A lone tryptophan lay among the strand residues at this site on Legumin type B-like, a protein from Pentapetalae, in the company of other aromatic side chains and of loops bearing charged ones. The binder was a nanobody, and the target sequence may represent just one domain of its protein. All structures and effects on binding came from computation, and none was measured.

Target: METDLSPKLAKKVYGGDGGAYYAWCPEELPMLRQGNIGAAKLALEKNGFALPRYSDSAKVAYVLQGSGVAGVVLPEKEEKVVAIKKGDAIALPFGVVTWWYNKEDTELVVLFLGDTKTGHKAGSFTDFYLTGSNGIWRCARY

Starting nanobody: EVQLVESGGGVVQPGGSLRLSCVASRITYDLDLMAWYRQTPGNQRDWLATIAIGGRTAYADSVKGRFTVSRDNAKNTVYLQMNSLRPEDTALYYCRDMERGYWGQGTLVTVSS

Predicted complex (target, then binder):
């Protein structure tokens, strides 16, 4: 079977007030599954925020556009709050909790790339709100 | 420095309402991203609601439709209107400045019949 290698746009997985989360899904990009690679992005409008969440995968976050603020909580460590800007990268090891906030006019866009080997589905991140499973962010099967 | 002081907690019957307030000690500070949390003994603080300076809000599913967060920027005050209270809402309620990491001391809400 010939694998489709055509470039694909990320699909909107979750949209809310002030932003949206998009993912490149293994159903559309089977090589993500084969390589255990997750890819997603978060886009936040002015005053948009992403609530504290953790992932089943380790990732690198890379700021593609804009600037903002990120909170990062390592297991059993104090929260670190950092300013971020276009070109910045943040390592997000397994078990880290993050939140993101854009207080500037320019849309904040953050790319996530990571290893899904330990995740629930090869080629797809599964992210959870800190206070439960509501609003799980993953490629559409739910 | 900036201090956050919660108030408005108390004892209320199931189905009742309370309005919590969170006041920042310095009126000239730009309180952008503010949140309400609650905590029961032996547990981590649970996020409830968030409000940005421009008025955008988000709610935990457990309180959506019953709780409303709002703000008065001129008074450096954030509010949590809690309606249809249930015994499981009994907790110590905190406001938090998300960017600076500051917590208030908490205000106790008890819902009992």
């Amino acid at each position: 079977m010939e694998t489709d290698l055509s470039p694909k746009l990320a699909k909107k997985v979750y949209g809310g007030d002030g932003g949206a989360y998009y993912a490149w899904c293994p159903e559309e990009l089977p090589m993500l599954r084969q390589g255990n690679i997750g890819a997603a992005k978060l886009a936040l409008e002015k005053n948009g925020f992403a609530l504290p969440r953790y992932s089943d995968s380790a990732k690198v976050a890379y700021v593609l556009q804009g600037s903002g603020v990120a909170g990062v909580v390592l297991p059993e460590k104090e929260e670190k709050v950092v300013a971020i800007k276009k070109g910045d990268a943040i390592a997000l090891p397994f078990g880290v909790v993050t939140w993101w906030y854009n207080k500037e006019d320019t849309e904040l866009v953050v790319l996530f790339l990571g290893d899904t080997k330990t995740g629930h589905k090869a080629g797809s991140f599964t992210d959870f709100y800190l206070t439960g499973s509501n609003g799980i962010w993953r490629c559409a099967r739910y | 420095e900036v201090q956050l002081v919660e108030s408005g907690g108390g004892v209320v019957q199931p189905g009742g309402s309370l309005r919590l307030s969170c006041v920042a000690s310095r009126i000239t500070y730009d309180l952008d991203l503010m949140a309400w949390y609650r905590q029961t003994p032996g547990n981590q603080r649970d996020w409830l609601a968030t409000i940005a300076i421009g008025g955008r809000t988000a709610y935990a599913d457990s309180v959506k439709g019953r709780f409303t967060v709002s703000r008065d920027n001129a008074k450096n005050t954030v509010y949590l209107q809690m309606n249809s209270l249930r015994p499981e809402d009994t907790a110590l309620y905190y406001c938090r400045d998300m960017e600076r990491g500051y917590w208030g001391q908490g205000t106790l809400v008890t819902v009992s019949s």

Numbering ran sequentially along each chain, with no antibody scheme, which made that tryptophan target W99. Replacements were always in the nanobody. Each mutant was built on and compared with the working design, the best one up to that point.

R56N exchanged a long, positive CDR2 side chain for a short, neutral amide. The starting nanobody could not be placed reliably on the target, so its R56 had no known partners. Computed binding went down. The mutant's position was just as uncertain, leaving no contacts to explain the drop.

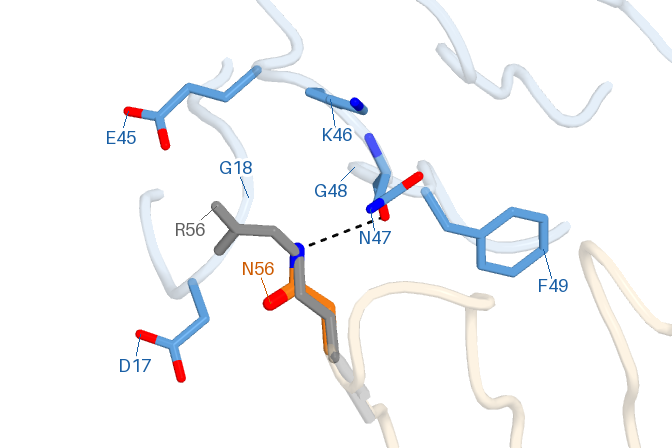
R56N near target D17, E45, K46 and N47, with the old side chain in gray, the new one in orange and target residues in blue. Only one of the repeated predictions is pictured each time, with dashes for its possible hydrogen bonds; a bond that most other predictions lack is treated as absent in the text.

G54F put an aromatic ring on a CDR2 glycine that likewise had no established contacts. This mutant came out behind in the prediction and still lacked a trustworthy placement. Glycine permits backbone shapes that phenylalanine disfavors, so loop strain was one possible cause.

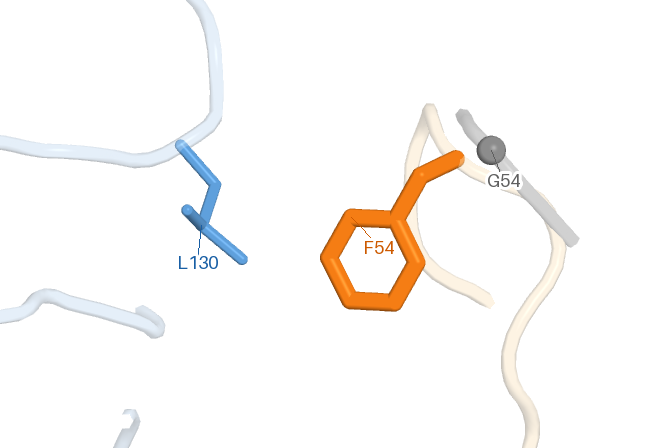
G54F near target L130, with the old binder superimposed on the new pose.

D32E/A52P lengthened an acid in CDR1 and put a rigid proline into CDR2, at positions whose partners were unknown. The pair was predicted to diminish binding. No dependable complex emerged, and the loss could not be assigned to either replacement.

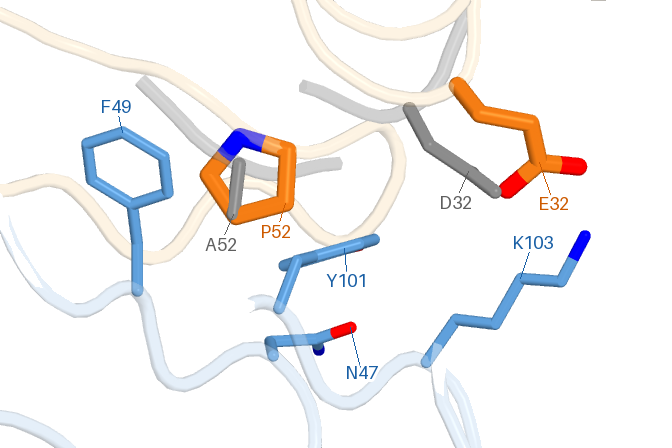
D32E/A52P with target N47, F49, Y101 and K103.

D32E/M98F combined the same longer acid with an aromatic ring in place of a flexible CDR3 methionine. Neither old residue had defined contacts. Computed binding went up sharply, and this mutant became the working design. The nanobody now had a well-defined position. Its E32 hydrogen-bonded to target Y101, including through the backbone, and rested against target Y101 and K103, while its F98 lay against target P52 and W99. Glutamate's extra reach and the fit of a flat ring against proline and tryptophan could both have helped, though their shares were not separated.

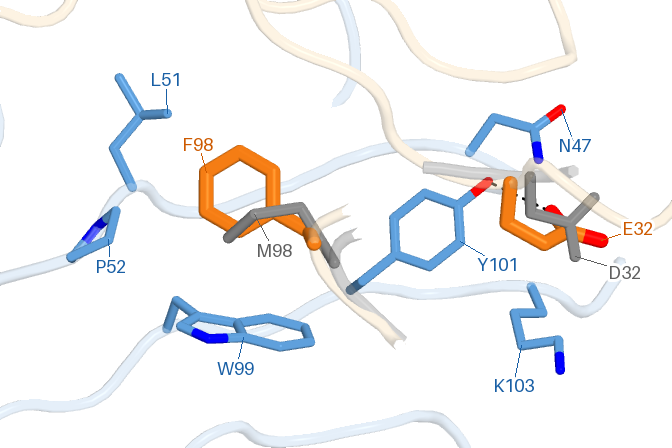
D32E/M98F with target P52, W99, Y101 and K103.

L33K/F98P changed the CDR1 leucine that touched target F49 and Y101, along with the ring that met target P52 and W99. The mutant came out far behind in the prediction, and its placement became unreliable. Lysine probably brought an unwelcome charge to an aromatic surface, while proline would have covered less of the target and constrained CDR3.

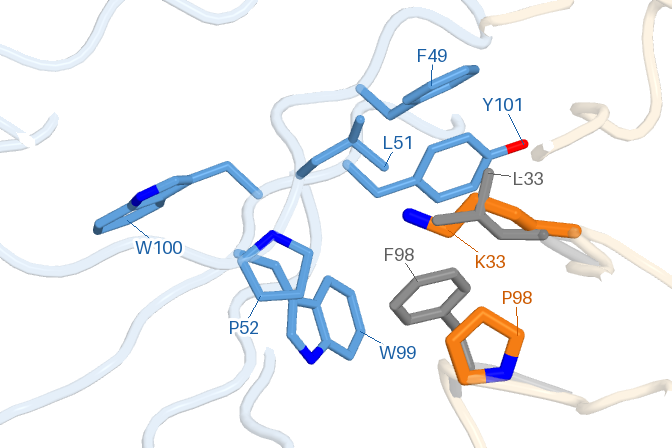
L33K/F98P overlaid on the earlier design's pose, with target F49, P52, W99 and Y101.

In R96L/F98W, the CDR3 arginine that formed a salt bridge with target E79 became leucine, and the ring against target P52 and W99 was enlarged. Computed binding fell steeply. With no credible arrangement to inspect, the reasons were inferences: leucine could not pair with an acid, and tryptophan may have been too bulky.

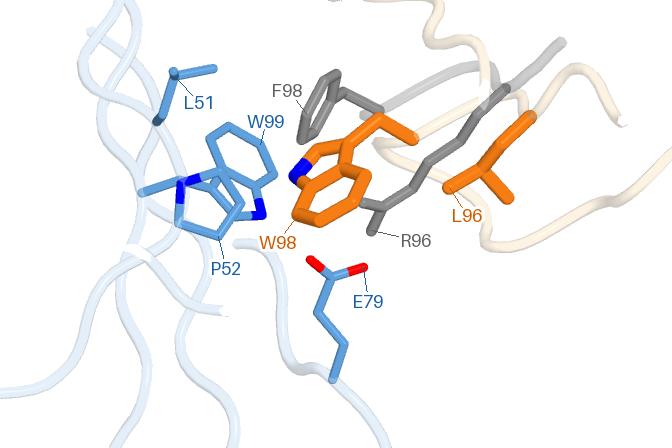
R96L/F98W with target P52, E79 and W99.

L33V/F98Y shortened the side chain touching target F49 and Y101 and added a hydroxyl to the ring beside target P52 and W99. These replacements were predicted to diminish binding greatly, and the complex lost its definition. Valine may have fallen short of the target's rings, or the hydroxyl may have found no room or partner.

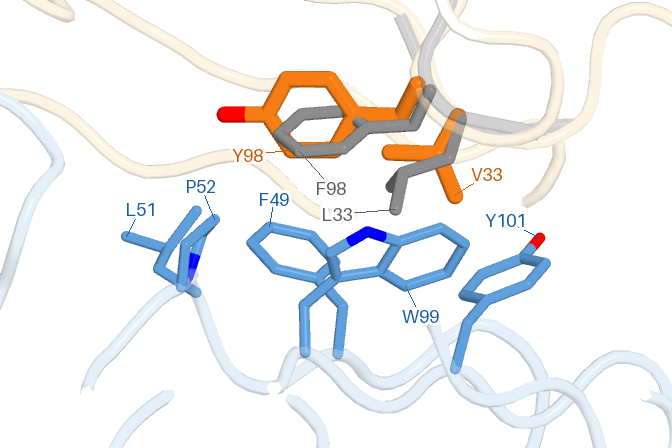
L33V/F98Y overlaid on the earlier design's pose, with target F49, P52, W99 and Y101.

T50R/R56K altered two CDR2 residues. Nanobody T50 had rested on target F49 and L51. Nanobody R56 had formed salt bridges with target D17 and E45, hydrogen-bonded to the backbone of target K46 and lain along target G18 and N47. Computed binding dropped a long way, and the mutant could not be positioned with confidence. Arginine likely suited the hydrophobic spot poorly, and lysine, although still positive, lacked the broad guanidinium group that can engage several partners at once.

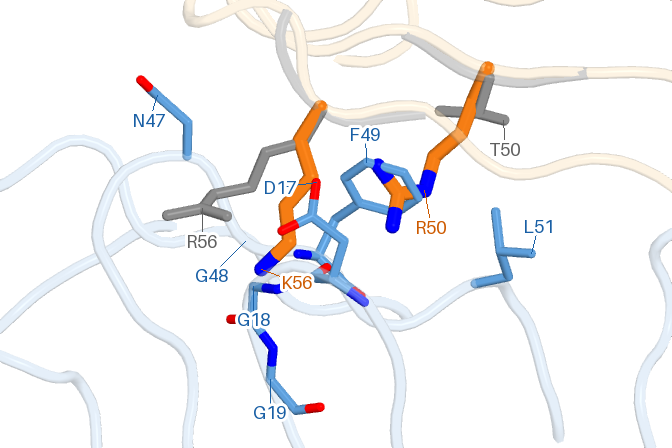
T50R/R56K overlaid on the earlier design's pose, with target D17, G18, N47, F49 and L51.

A52S/G101V added a hydroxyl to the CDR2 alanine that touched target N47, F49 and Y101, and gave a side chain to a CDR3 glycine with no steady contact. The mutant came out ahead in the prediction and took over as the working design. Nanobody S52 kept alanine's contacts and gained a hydrogen bond to the backbone of target N47. Nanobody V101 reached target E79, and nanobody L33 now also touched target W99. A small hydrogen-bonding group and some added contact surface plausibly tightened the fit, but neither was tested alone.

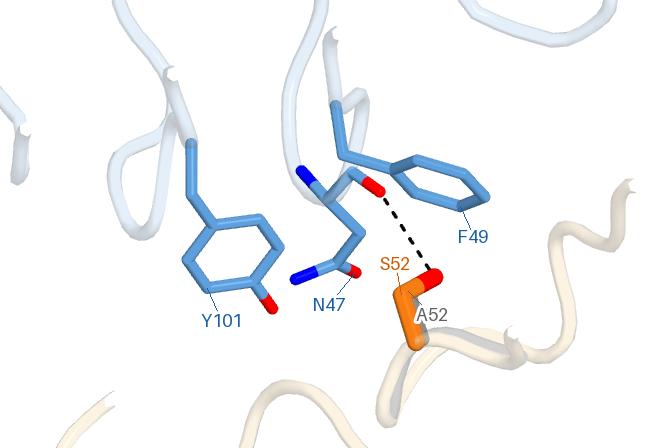
A52S with target N47, F49 and Y101.

E32D/F98M restored the starting residues where glutamate had engaged target Y101 and K103 and phenylalanine had met target P52 and W99. The reversal was predicted to diminish binding severely, and the nanobody's position was uncertain again. Evidently nanobody S52 and V101 could not make up for losing this pair.

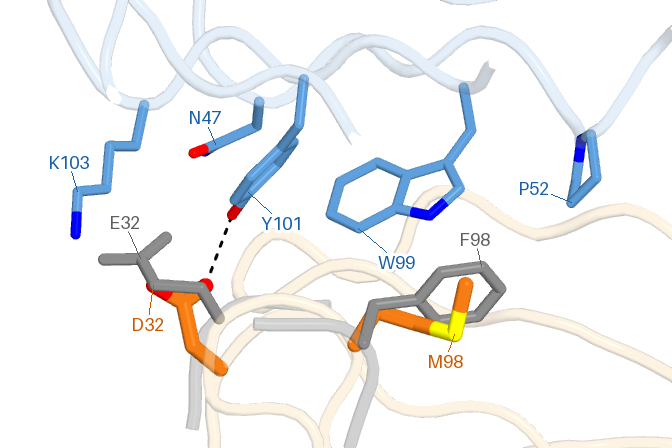
E32D/F98M with target P52, W99, Y101 and K103.

T57Y replaced a CDR2 threonine that only grazed target D17 and F49. It was predicted to boost binding and was carried into the working design. The tyrosine merely brushed target F49, so the contacts did not account for the gain.

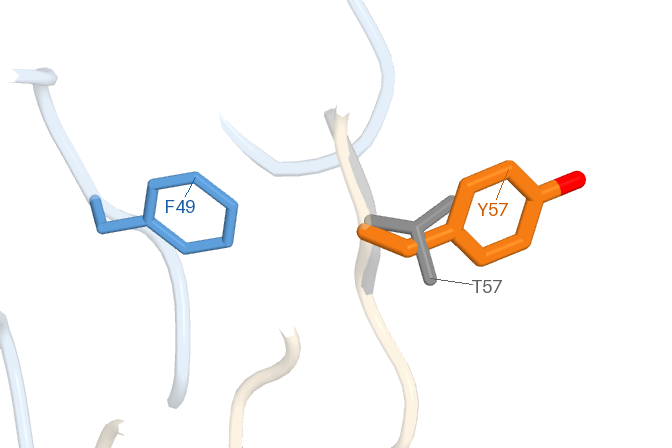
T57Y beside target F49.

T50V/A58W swapped a hydroxyl for a methyl on the residue touching target F49 and L51, and greatly enlarged a CDR2 alanine that also met target F49. Computed binding went down heavily. Nanobody W58 spread over target G48, F49 and L51, and nanobody F98 gained target F49, but V50 no longer reached target L51. Nanobody S52 lost both its hydrogen bond to target N47 and its contact with target F49, and nanobody L33 lost target W99. The large ring may have nudged the nanobody out of its close fit, although the valine could also have contributed.

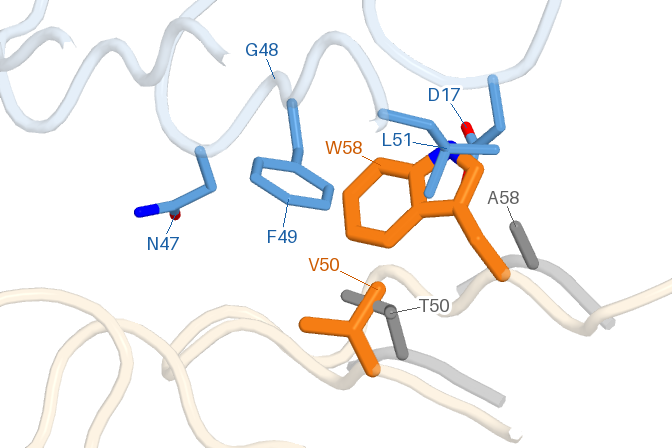
T50V/A58W with target N47, G48, F49 and L51.

T50Y/R56Y put tyrosines in place of the threonine on target F49 and L51 and the arginine bridging target D17 and E45. This mutant came out behind in the prediction. Nanobody Y50 kept threonine's partners, and Y56 lay along target D17, G18 and N47 and hydrogen-bonded to target E45, but the salt bridges and the bond to the target K46 backbone were gone. Nanobody F98 gained target F49 while S52 and A58 lost it, and L33 lost target W99. A neutral ring was probably an incomplete substitute for arginine beside the acids, and the added bulk may have displaced neighbors.

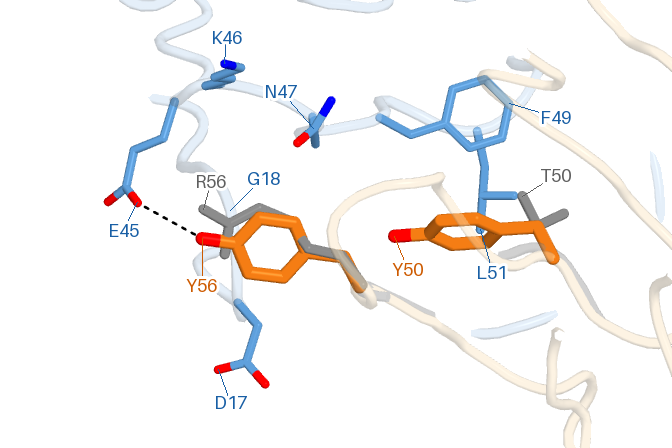
T50Y/R56Y with target D17, E45, K46, F49 and L51.

E32V/T50L made two polar residues hydrophobic: the glutamate hydrogen-bonded to target Y101 beside K103, and the threonine against target F49 and L51. Computed binding declined steeply, and no reliable complex remained. Valine lacked glutamate's reach and polar tip, and leucine may have crowded a space that accommodated threonine.

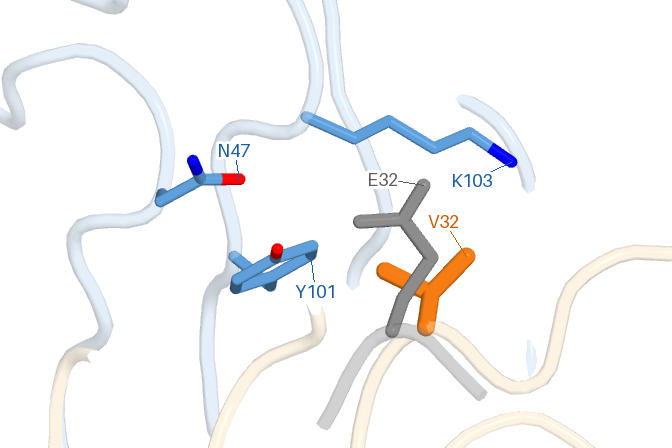
E32V with target N47, Y101 and K103.

R96V removed the arginine paired with target E79. On its own, this replacement was predicted to diminish binding greatly, and it left the placement in doubt. Together with the earlier leucine mutant, it suggested that this position needed a long, positive side chain to meet the acid.

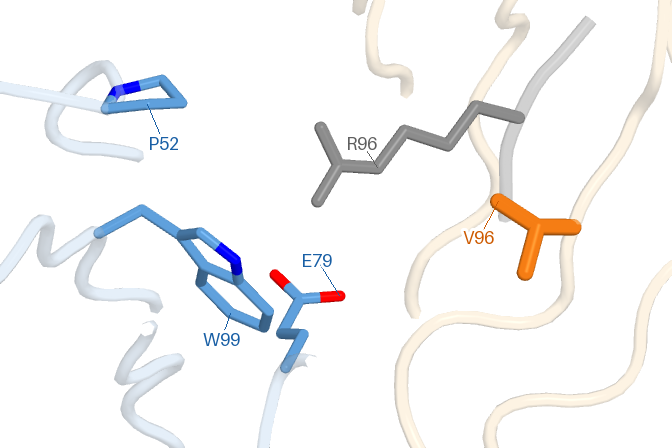
R96V with target P52, E79 and W99.

S52D/I53Y changed the serine that hydrogen-bonded to the target N47 backbone and touched target F49 and Y101, plus a CDR2 isoleucine that skimmed target N47 and Y101. The mutant finished far behind in the prediction, without a settled position. Aspartate would have placed a charge beside aromatic rings and could not readily donate a hydrogen bond, while the tyrosine's part was unclear.

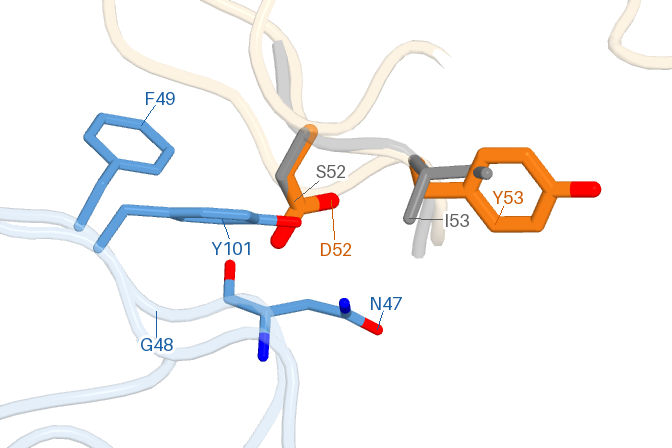
S52D/I53Y overlaid on the earlier design's pose, with target N47, F49 and Y101.

L33I/A58M reshaped the leucine touching target F49, W99 and Y101 and lengthened the alanine on target F49. Computed binding went down by a wide margin, and the arrangement could no longer be trusted. Isoleucine branches nearer the backbone and may have fitted the rings less well, or methionine may have been too large for its spot.

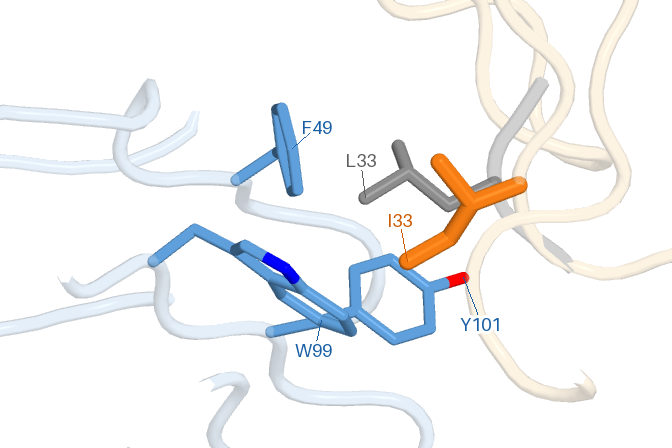
L33I with target F49, W99 and Y101.

The best design overall carried D32E/A52S/T57Y/M98F/G101V. It came out far ahead of the start in the prediction, with a confidently modelled interface.

Final nanobody: EVQLVESGGGVVQPGGSLRLSCVASRITYDLELMAWYRQTPGNQRDWLATISIGGRYAYADSVKGRFTVSRDNAKNTVYLQMNSLRPEDTALYYCRDFERVYWGQGTLVTVSS

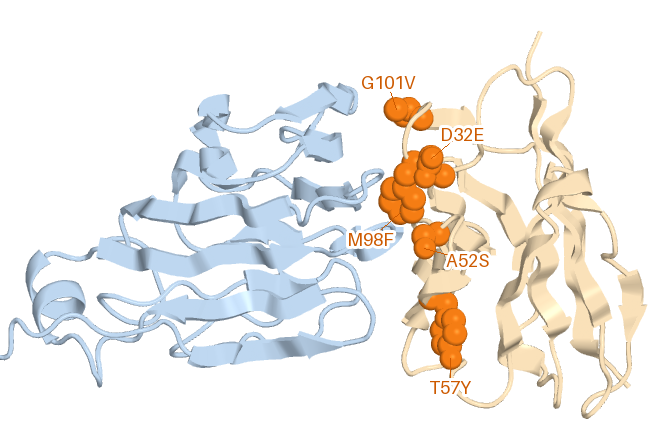
The whole final complex, with the target in pale blue, the binder in pale orange and side chains that differ from the start as orange spheres.

The predictions favored close, mostly hydrophobic coverage of target F49, L51, P52, W99 and Y101. On the nanobody, this meant leucine at 33, phenylalanine at 98 and small residues at 50, 52 and 58, with serine at 52 also bonding to the target N47 backbone. Framework W47 added contact with target L51 and T131, and valine at 101 with target E79 and V81. Tyrosine was preferred to threonine at 57 for reasons the contacts did not reveal.

Around that patch, the predictions favored long, charged side chains on the nanobody: arginine at 96 for target E79, arginine at 56 for target D17 and E45, and glutamate at 32 for target Y101 and K103. Nanobody E99 also formed a salt bridge with target K103, though it was never varied. The changes to avoid were removing either arginine, shortening the glutamate at 32, adding bulk or charge near target F49, and making even conservative swaps at nanobody 33 and 98. Most of these were tried only in pairs, so the case for keeping any one residue was clearest for nanobody R96.